# Side-chain replacements in a nanobody against head decoration protein

The starting design is a 121-residue nanobody (VHH) that sits across strands and loops of its target, head decoration protein, using all three CDR loops and part of its framework. Every structure and effect here comes from a model's assessment of the predicted interface, and none is measured.

Target: MAIKKNVVLASTGATAGYHVIGNVSIDVLSGTTVASINSYVSEETHKAGKQALQLSASIAVEGVPEENEGAVSYIHRRLIEAKPADDKPVAGQPTLYNALDRYMLAGGVIVA

Starting design: QVQLVESGGGMVQPGGSLRLSCAASGFDFIRSWLHWVRRAPGKGPEWVSTILASLNFISYADSVEGRFTISRDNAKNTLYLQMNSLKPEDTALYYCAKSKWRGDRLTIDYWGQGTQVTVSS

Numbering is sequential along each chain, without an antibody scheme. CDR1 and CDR2 meet the target around D27, L29 and T32. Framework residues V37, P45 and W47 cover the target's Q93–Y97 loop, while CDR3 reaches target A60–E62, D87 and V90. Each step is compared with the baseline, the best design so far.

## Step 1: L106->W

In CDR3, L106 only grazes target L96. L106->W versus the baseline: predicted weaker. Tryptophan merely brushes target E62 and L96, while binder W101 loses target A60 and V61. The large ring may disturb the loop, and leucine stays.

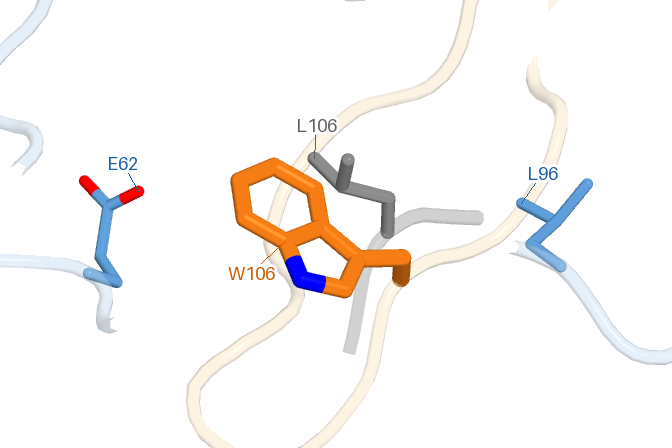
L106->W near target E62 and L96, with the old side chain gray, the new one orange and target residues blue. The close-ups each come from a single predicted structure, whose polar contacts are dashed; the text counts only contacts that most of the models share.

## Step 2: S59->N

S59 in CDR2 rests against target Y97. The S59->N variant is expected to bind about as well as the baseline. Asparagine hardly reaches Y97, suggesting that serine's contact contributes little. The replacement is not kept.

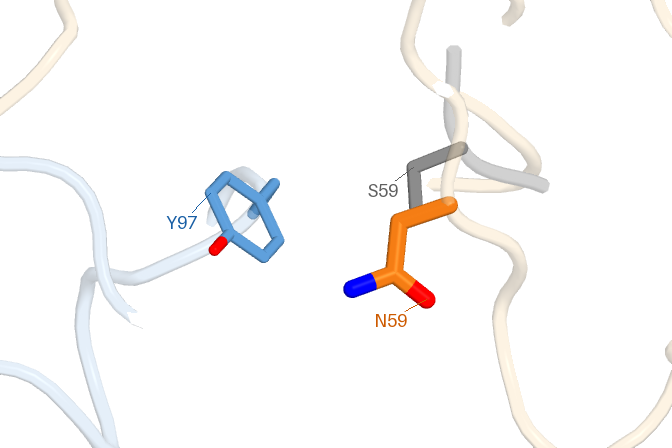
S59->N beside target Y97.

## Step 3: W101->Y/I108->L

In CDR3, W101 covers target A60, V61 and E62. I108 touches target Q93 and L96, and its backbone hydrogen-bonds to Q93. Per the model, binding after W101->Y/I108->L moves downward.

Tyrosine hydrogen-bonds to target T32 but gives up A60 and V61, while leucine adds target P94. Lost nonpolar coverage may matter, though neither replacement is isolated. Both are dropped.

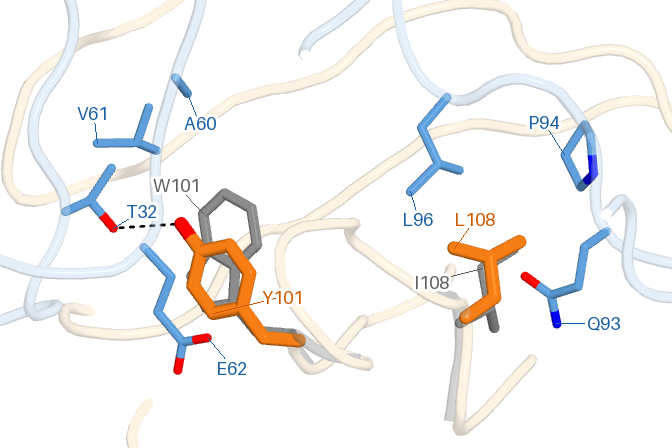
W101->Y/I108->L with target T32, A60–E62, Q93, P94 and L96.

## Step 4: W33->H/W101->A

W33 in CDR1 lies against target T32 and A60 and hydrogen-bonds to T32, while W101 spans target A60–E62. Computationally, the binder carrying W33->H/W101->A binds far less favorably than the baseline. No reliable pose emerges, so its contacts are unknown. Removing both large rings plausibly strips too much surface from this patch. The baseline stands.

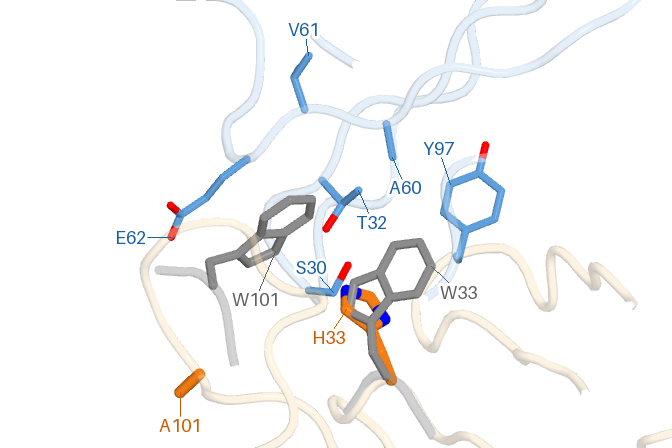
W33->H/W101->A laid onto the baseline pose, near target T32 and A60–E62.

## Step 5: W33->G/T107->I

Binder W33 contacts target T32 and A60, and T107 in CDR3 contacts target V90. W33->G/T107->I versus the baseline: predicted equivalent.

Glycine makes no lasting contact, but isoleucine adds target Q93, binder W101 reaches target T32, and the CDR2 backbone hydrogen-bonds to target D27. These gains may offset the missing ring. Neither replacement is kept.

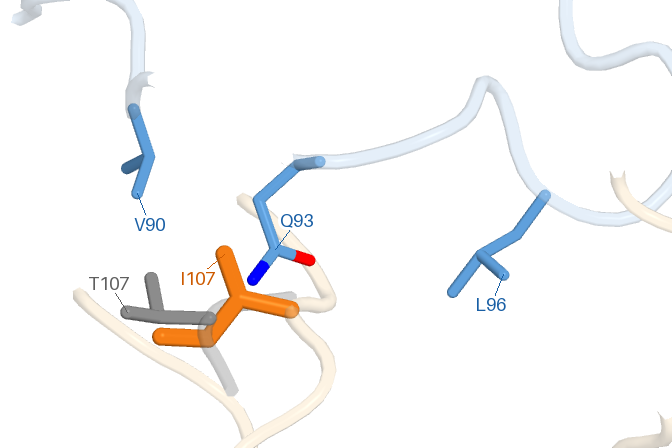
T107->I with target V90, Q93 and L96.

## Step 6: L106->Y

Binder L106 sits at the fringe of target L96. The L106->Y variant is predicted to bind less avidly than the baseline. Tyrosine settles against L96, but binder P45 and I108 lose their packing with target Q93. As with tryptophan, aromatic bulk here seems to cost contacts elsewhere. Leucine remains.

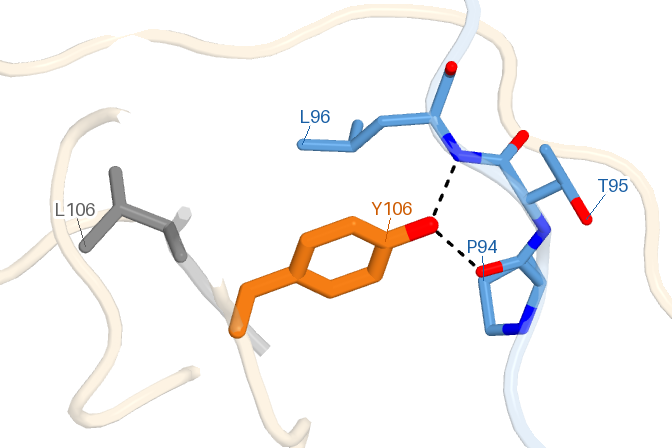
L106->Y beside target P94, T95 and L96.

## Step 7: T50->F

T50 in CDR2 lightly touches target Y97. Per the model, binding after T50->F moves neither up nor down. Phenylalanine skims target L96, and the binder gains contacts at target L29 and T32 while its F57 and S59 lose target Y97. The trade appears even, and threonine stays.

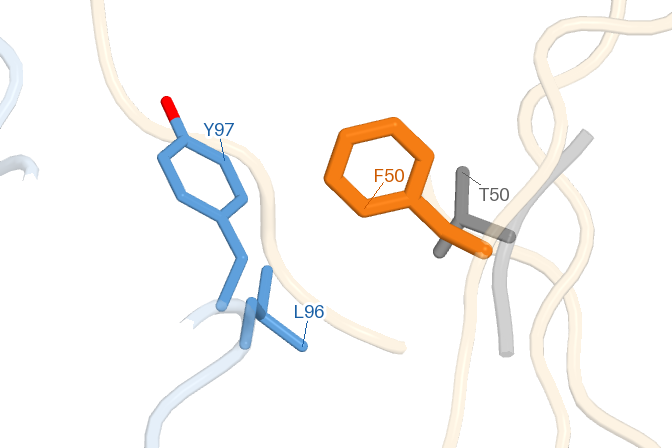
T50->F near target L96 and Y97.

## Step 8: S59->R/T107->V

Binder S59 meets target Y97, and binder T107 meets target V90. Computationally, the binder carrying S59->R/T107->V compares favorably with the baseline.

Arginine keeps Y97 and is long enough to hydrogen-bond to target S58. Valine keeps V90, exchanging threonine's hydroxyl for a methyl that should suit this nonpolar partner. Either could explain the gain, and both enter the baseline.

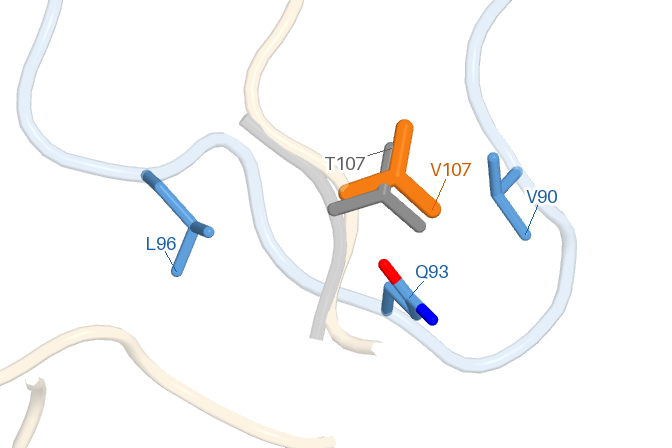
T107->V with target V90, Q93 and L96.

## Step 9: R105->Y

R105 in CDR3 forms a salt bridge with target D87. R105->Y versus the new baseline: predicted weaker. Tyrosine lies against target D87 and A99 but offers no positive charge, and binder D104 loses its hydrogen bond to the target E62 backbone. Packing apparently cannot repay these polar losses, so arginine stays.

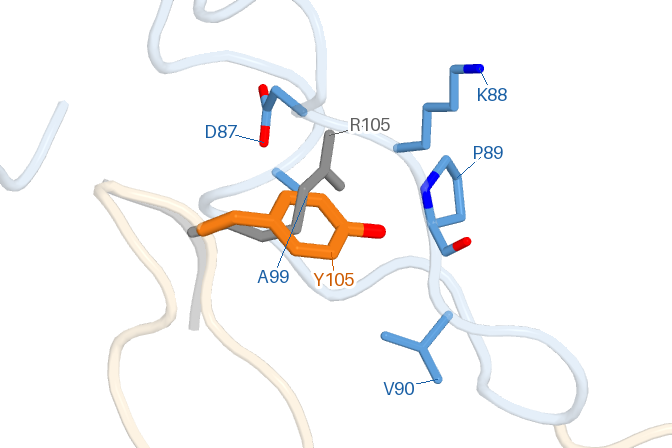
R105->Y near target D87–V90 and A99.

## Step 10: R31->I/S99->L

R31 in CDR1 touches target L29 and hydrogen-bonds to its backbone, while S99 in CDR3 grazes target L96. The R31->I/S99->L variant is expected to bind about as well as the baseline. Isoleucine trades the hydrogen bond for contact with target S30, and leucine finds no stable partner. Their effects may be small or may cancel. Neither is kept.

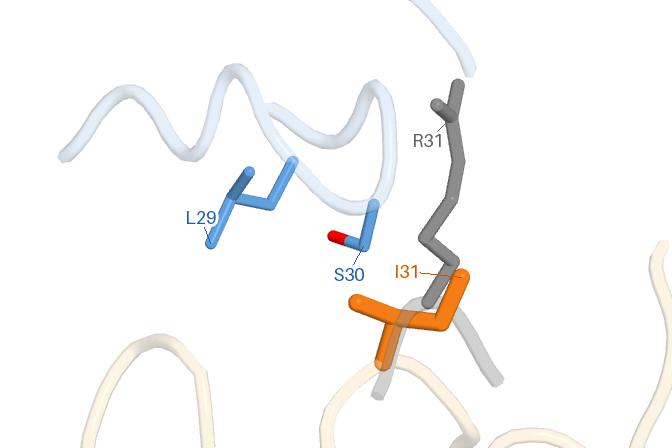
R31->I beside target L29 and S30.

## Step 11: W101->F

Binder W101 lies across target A60, V61 and E62. Per the model, binding after W101->F holds level with the baseline. Phenylalanine retains V61 and E62 and exchanges A60 for target T32, so a smaller nonpolar ring seems sufficient. With no gain, tryptophan stays.

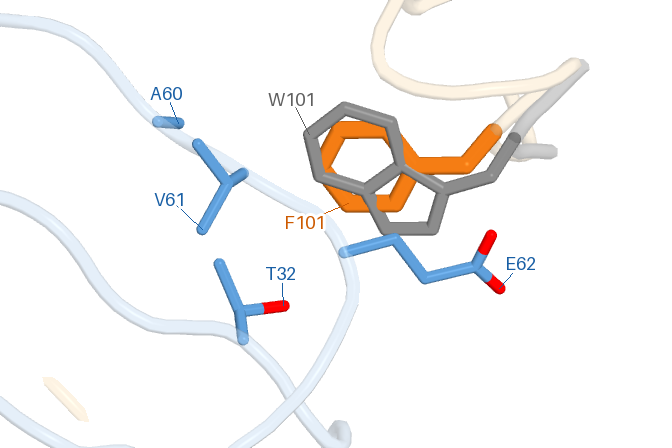
W101->F with target T32 and A60–E62.

## Step 12: I108->S

Binder I108 nestles against target Q93 and L96. Computationally, the binder carrying I108->S compares unfavorably with the baseline. The backbone hydrogen bond to Q93 survives, but the packing disappears. Serine is probably too small and polar to cover this loop, and isoleucine is retained.

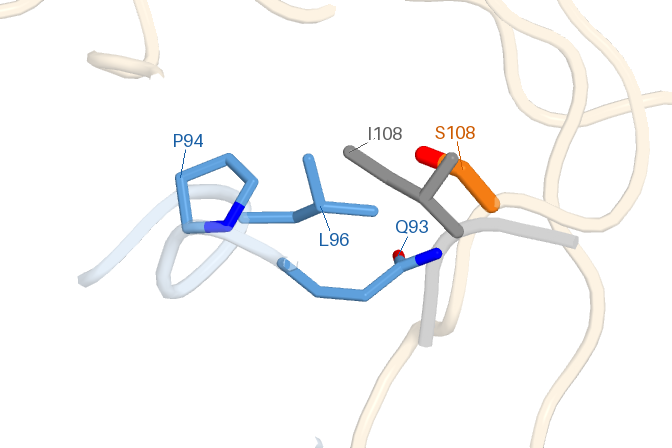
I108->S near target Q93, P94 and L96.

## Step 13: G103->T/R105->N

In CDR3, G103 just reaches target E62, and R105 pairs with target D87. G103->T/R105->N versus the baseline: predicted weaker.

Both new residues hydrogen-bond to D87, but the salt bridge is gone and the pose shifts, separating binder W33 from target T32 and binder H35 from target L96. Losing either the charge or glycine's flexibility could be responsible. The pair is dropped.

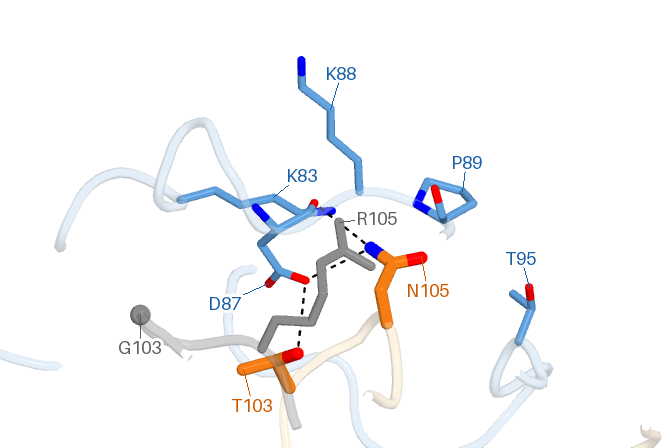
G103->T/R105->N near target K83, D87–P89 and T95, with the old binder laid onto the new pose.

## Step 14: R31->T

Binder R31 holds target L29 through packing and a hydrogen bond to its backbone. The R31->T variant is predicted to bind more avidly than the baseline.

Threonine loses that bond and fits against target L29 and S30. A compact side chain may be easier to immobilize than flexible arginine. Isoleucine makes the same contacts without a gain, albeit alongside S99->L, so contacts alone do not settle the reason. T31 joins the baseline.

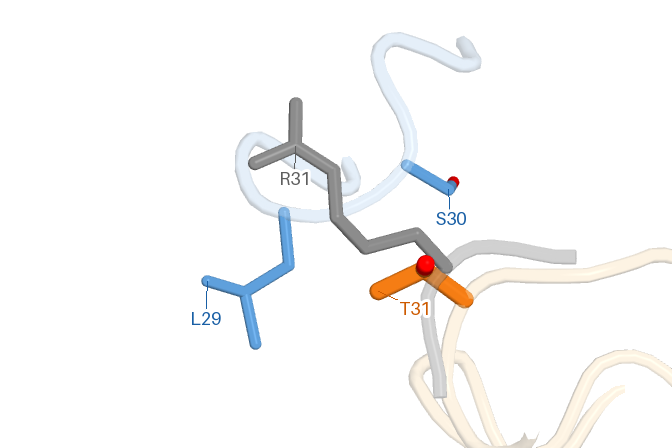
R31->T beside target L29 and S30.

## Step 15: S54->N/I108->F

S54 in CDR2 hydrogen-bonds to target D27 and touches target L29. Binder I108 now contacts target Q93, P94 and L96. Per the model, binding after S54->N/I108->F moves sharply downward.

Asparagine keeps the D27 bond but loses L29. Phenylalanine keeps isoleucine's partners, yet binder H35 and P45 lose target L96 and Q93, respectively. The ring may crowd its neighbors, although the two effects cannot be separated. Neither replacement is kept.

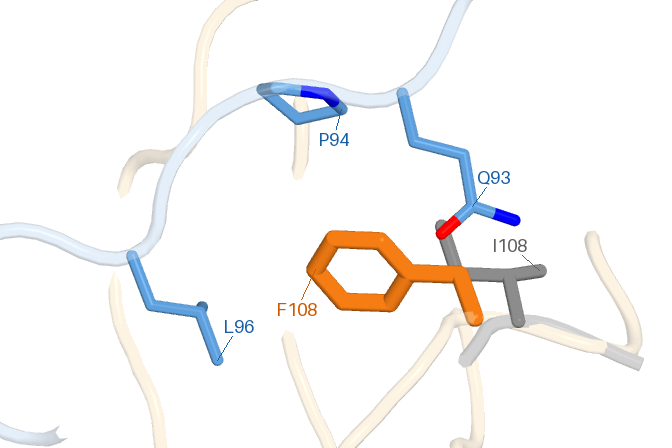
I108->F with target Q93, P94 and L96.

## Step 16: R102->G/I108->L

In CDR3, R102 brushes target V90, and I108 rests on target Q93, P94 and L96. Computationally, the binder carrying R102->G/I108->L binds less favorably than the baseline.

Glycine has no steady partner, and leucine preserves isoleucine's contacts, but binder P45 loses target Q93 and binder W47 loses target P94. A looser CDR3 or leucine's different branching could be the cause. The baseline is unchanged.

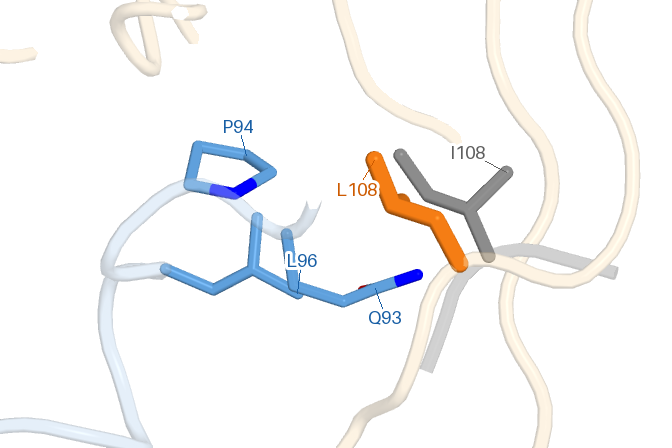
I108->L with target Q93, P94 and L96.

## Step 17: F57->Y

F57 in CDR2 sits against target V34 and Y97. F57->Y versus the baseline: predicted weaker. Tyrosine keeps both partners, and only binder D104's contact with target V61 is lost, so the contacts explain little. Partly burying a hydroxyl may be costly. Phenylalanine stays.

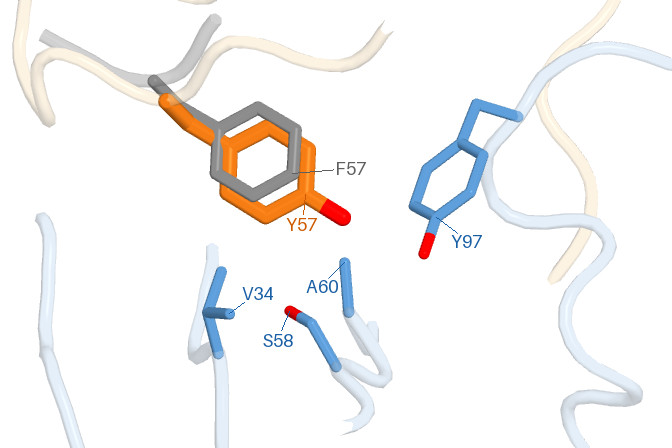
F57->Y among target V34, S58, A60 and Y97.

## The final design: R31->T/S59->R/T107->V

The best design in the series carries these three replacements and is predicted to bind more strongly than the start, with moderate confidence in its modelled interface.

Final design: QVQLVESGGGMVQPGGSLRLSCAASGFDFITSWLHWVRRAPGKGPEWVSTILASLNFIRYADSVEGRFTISRDNAKNTLYLQMNSLKPEDTALYYCAKSKWRGDRLVIDYWGQGTQVTVSS

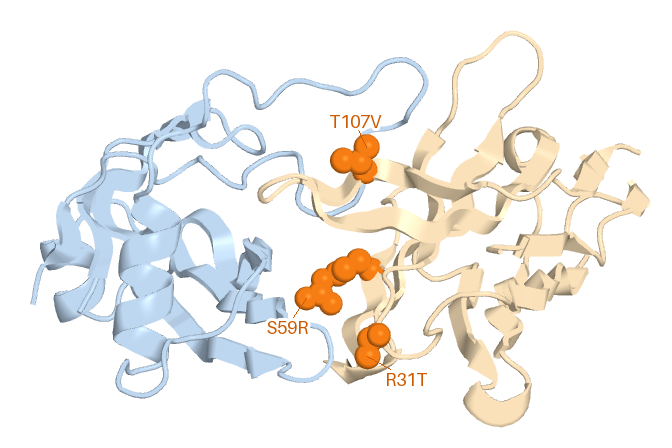
The final complex, with the target pale blue, the binder pale orange and the side chains that differ from the start as orange spheres.

## What this target wants from a binder

The predictions favor nonpolar coverage of the target's V90–Y97 loop, supplied by binder H35, V37, P45, W47, V107 and I108. Isoleucine looks preferable at 108, since every variant that changes it fares worse, though only serine is tested alone. On the target's strands, the predictions favor phenylalanine at binder position 57 and either tryptophan or phenylalanine at 101.

Polar contacts accompany this packing. Binder R105 pairs with target D87, and both variants lacking that charge are predicted weaker. Binder D104 forms salt bridges with target R78 and R102, though it is never varied, and binder S54 hydrogen-bonds to target D27. Threonine is favored at binder position 31, as is arginine at 59 together with valine at 107.

On the binder, the predictions argue against large aromatics at 106, tyrosine at 57, the S54->N/I108->F pair, and shrinking W33 and W101 together. A replacement can keep or add contacts of its own and still lower predicted binding, so it has to be judged across the whole interface.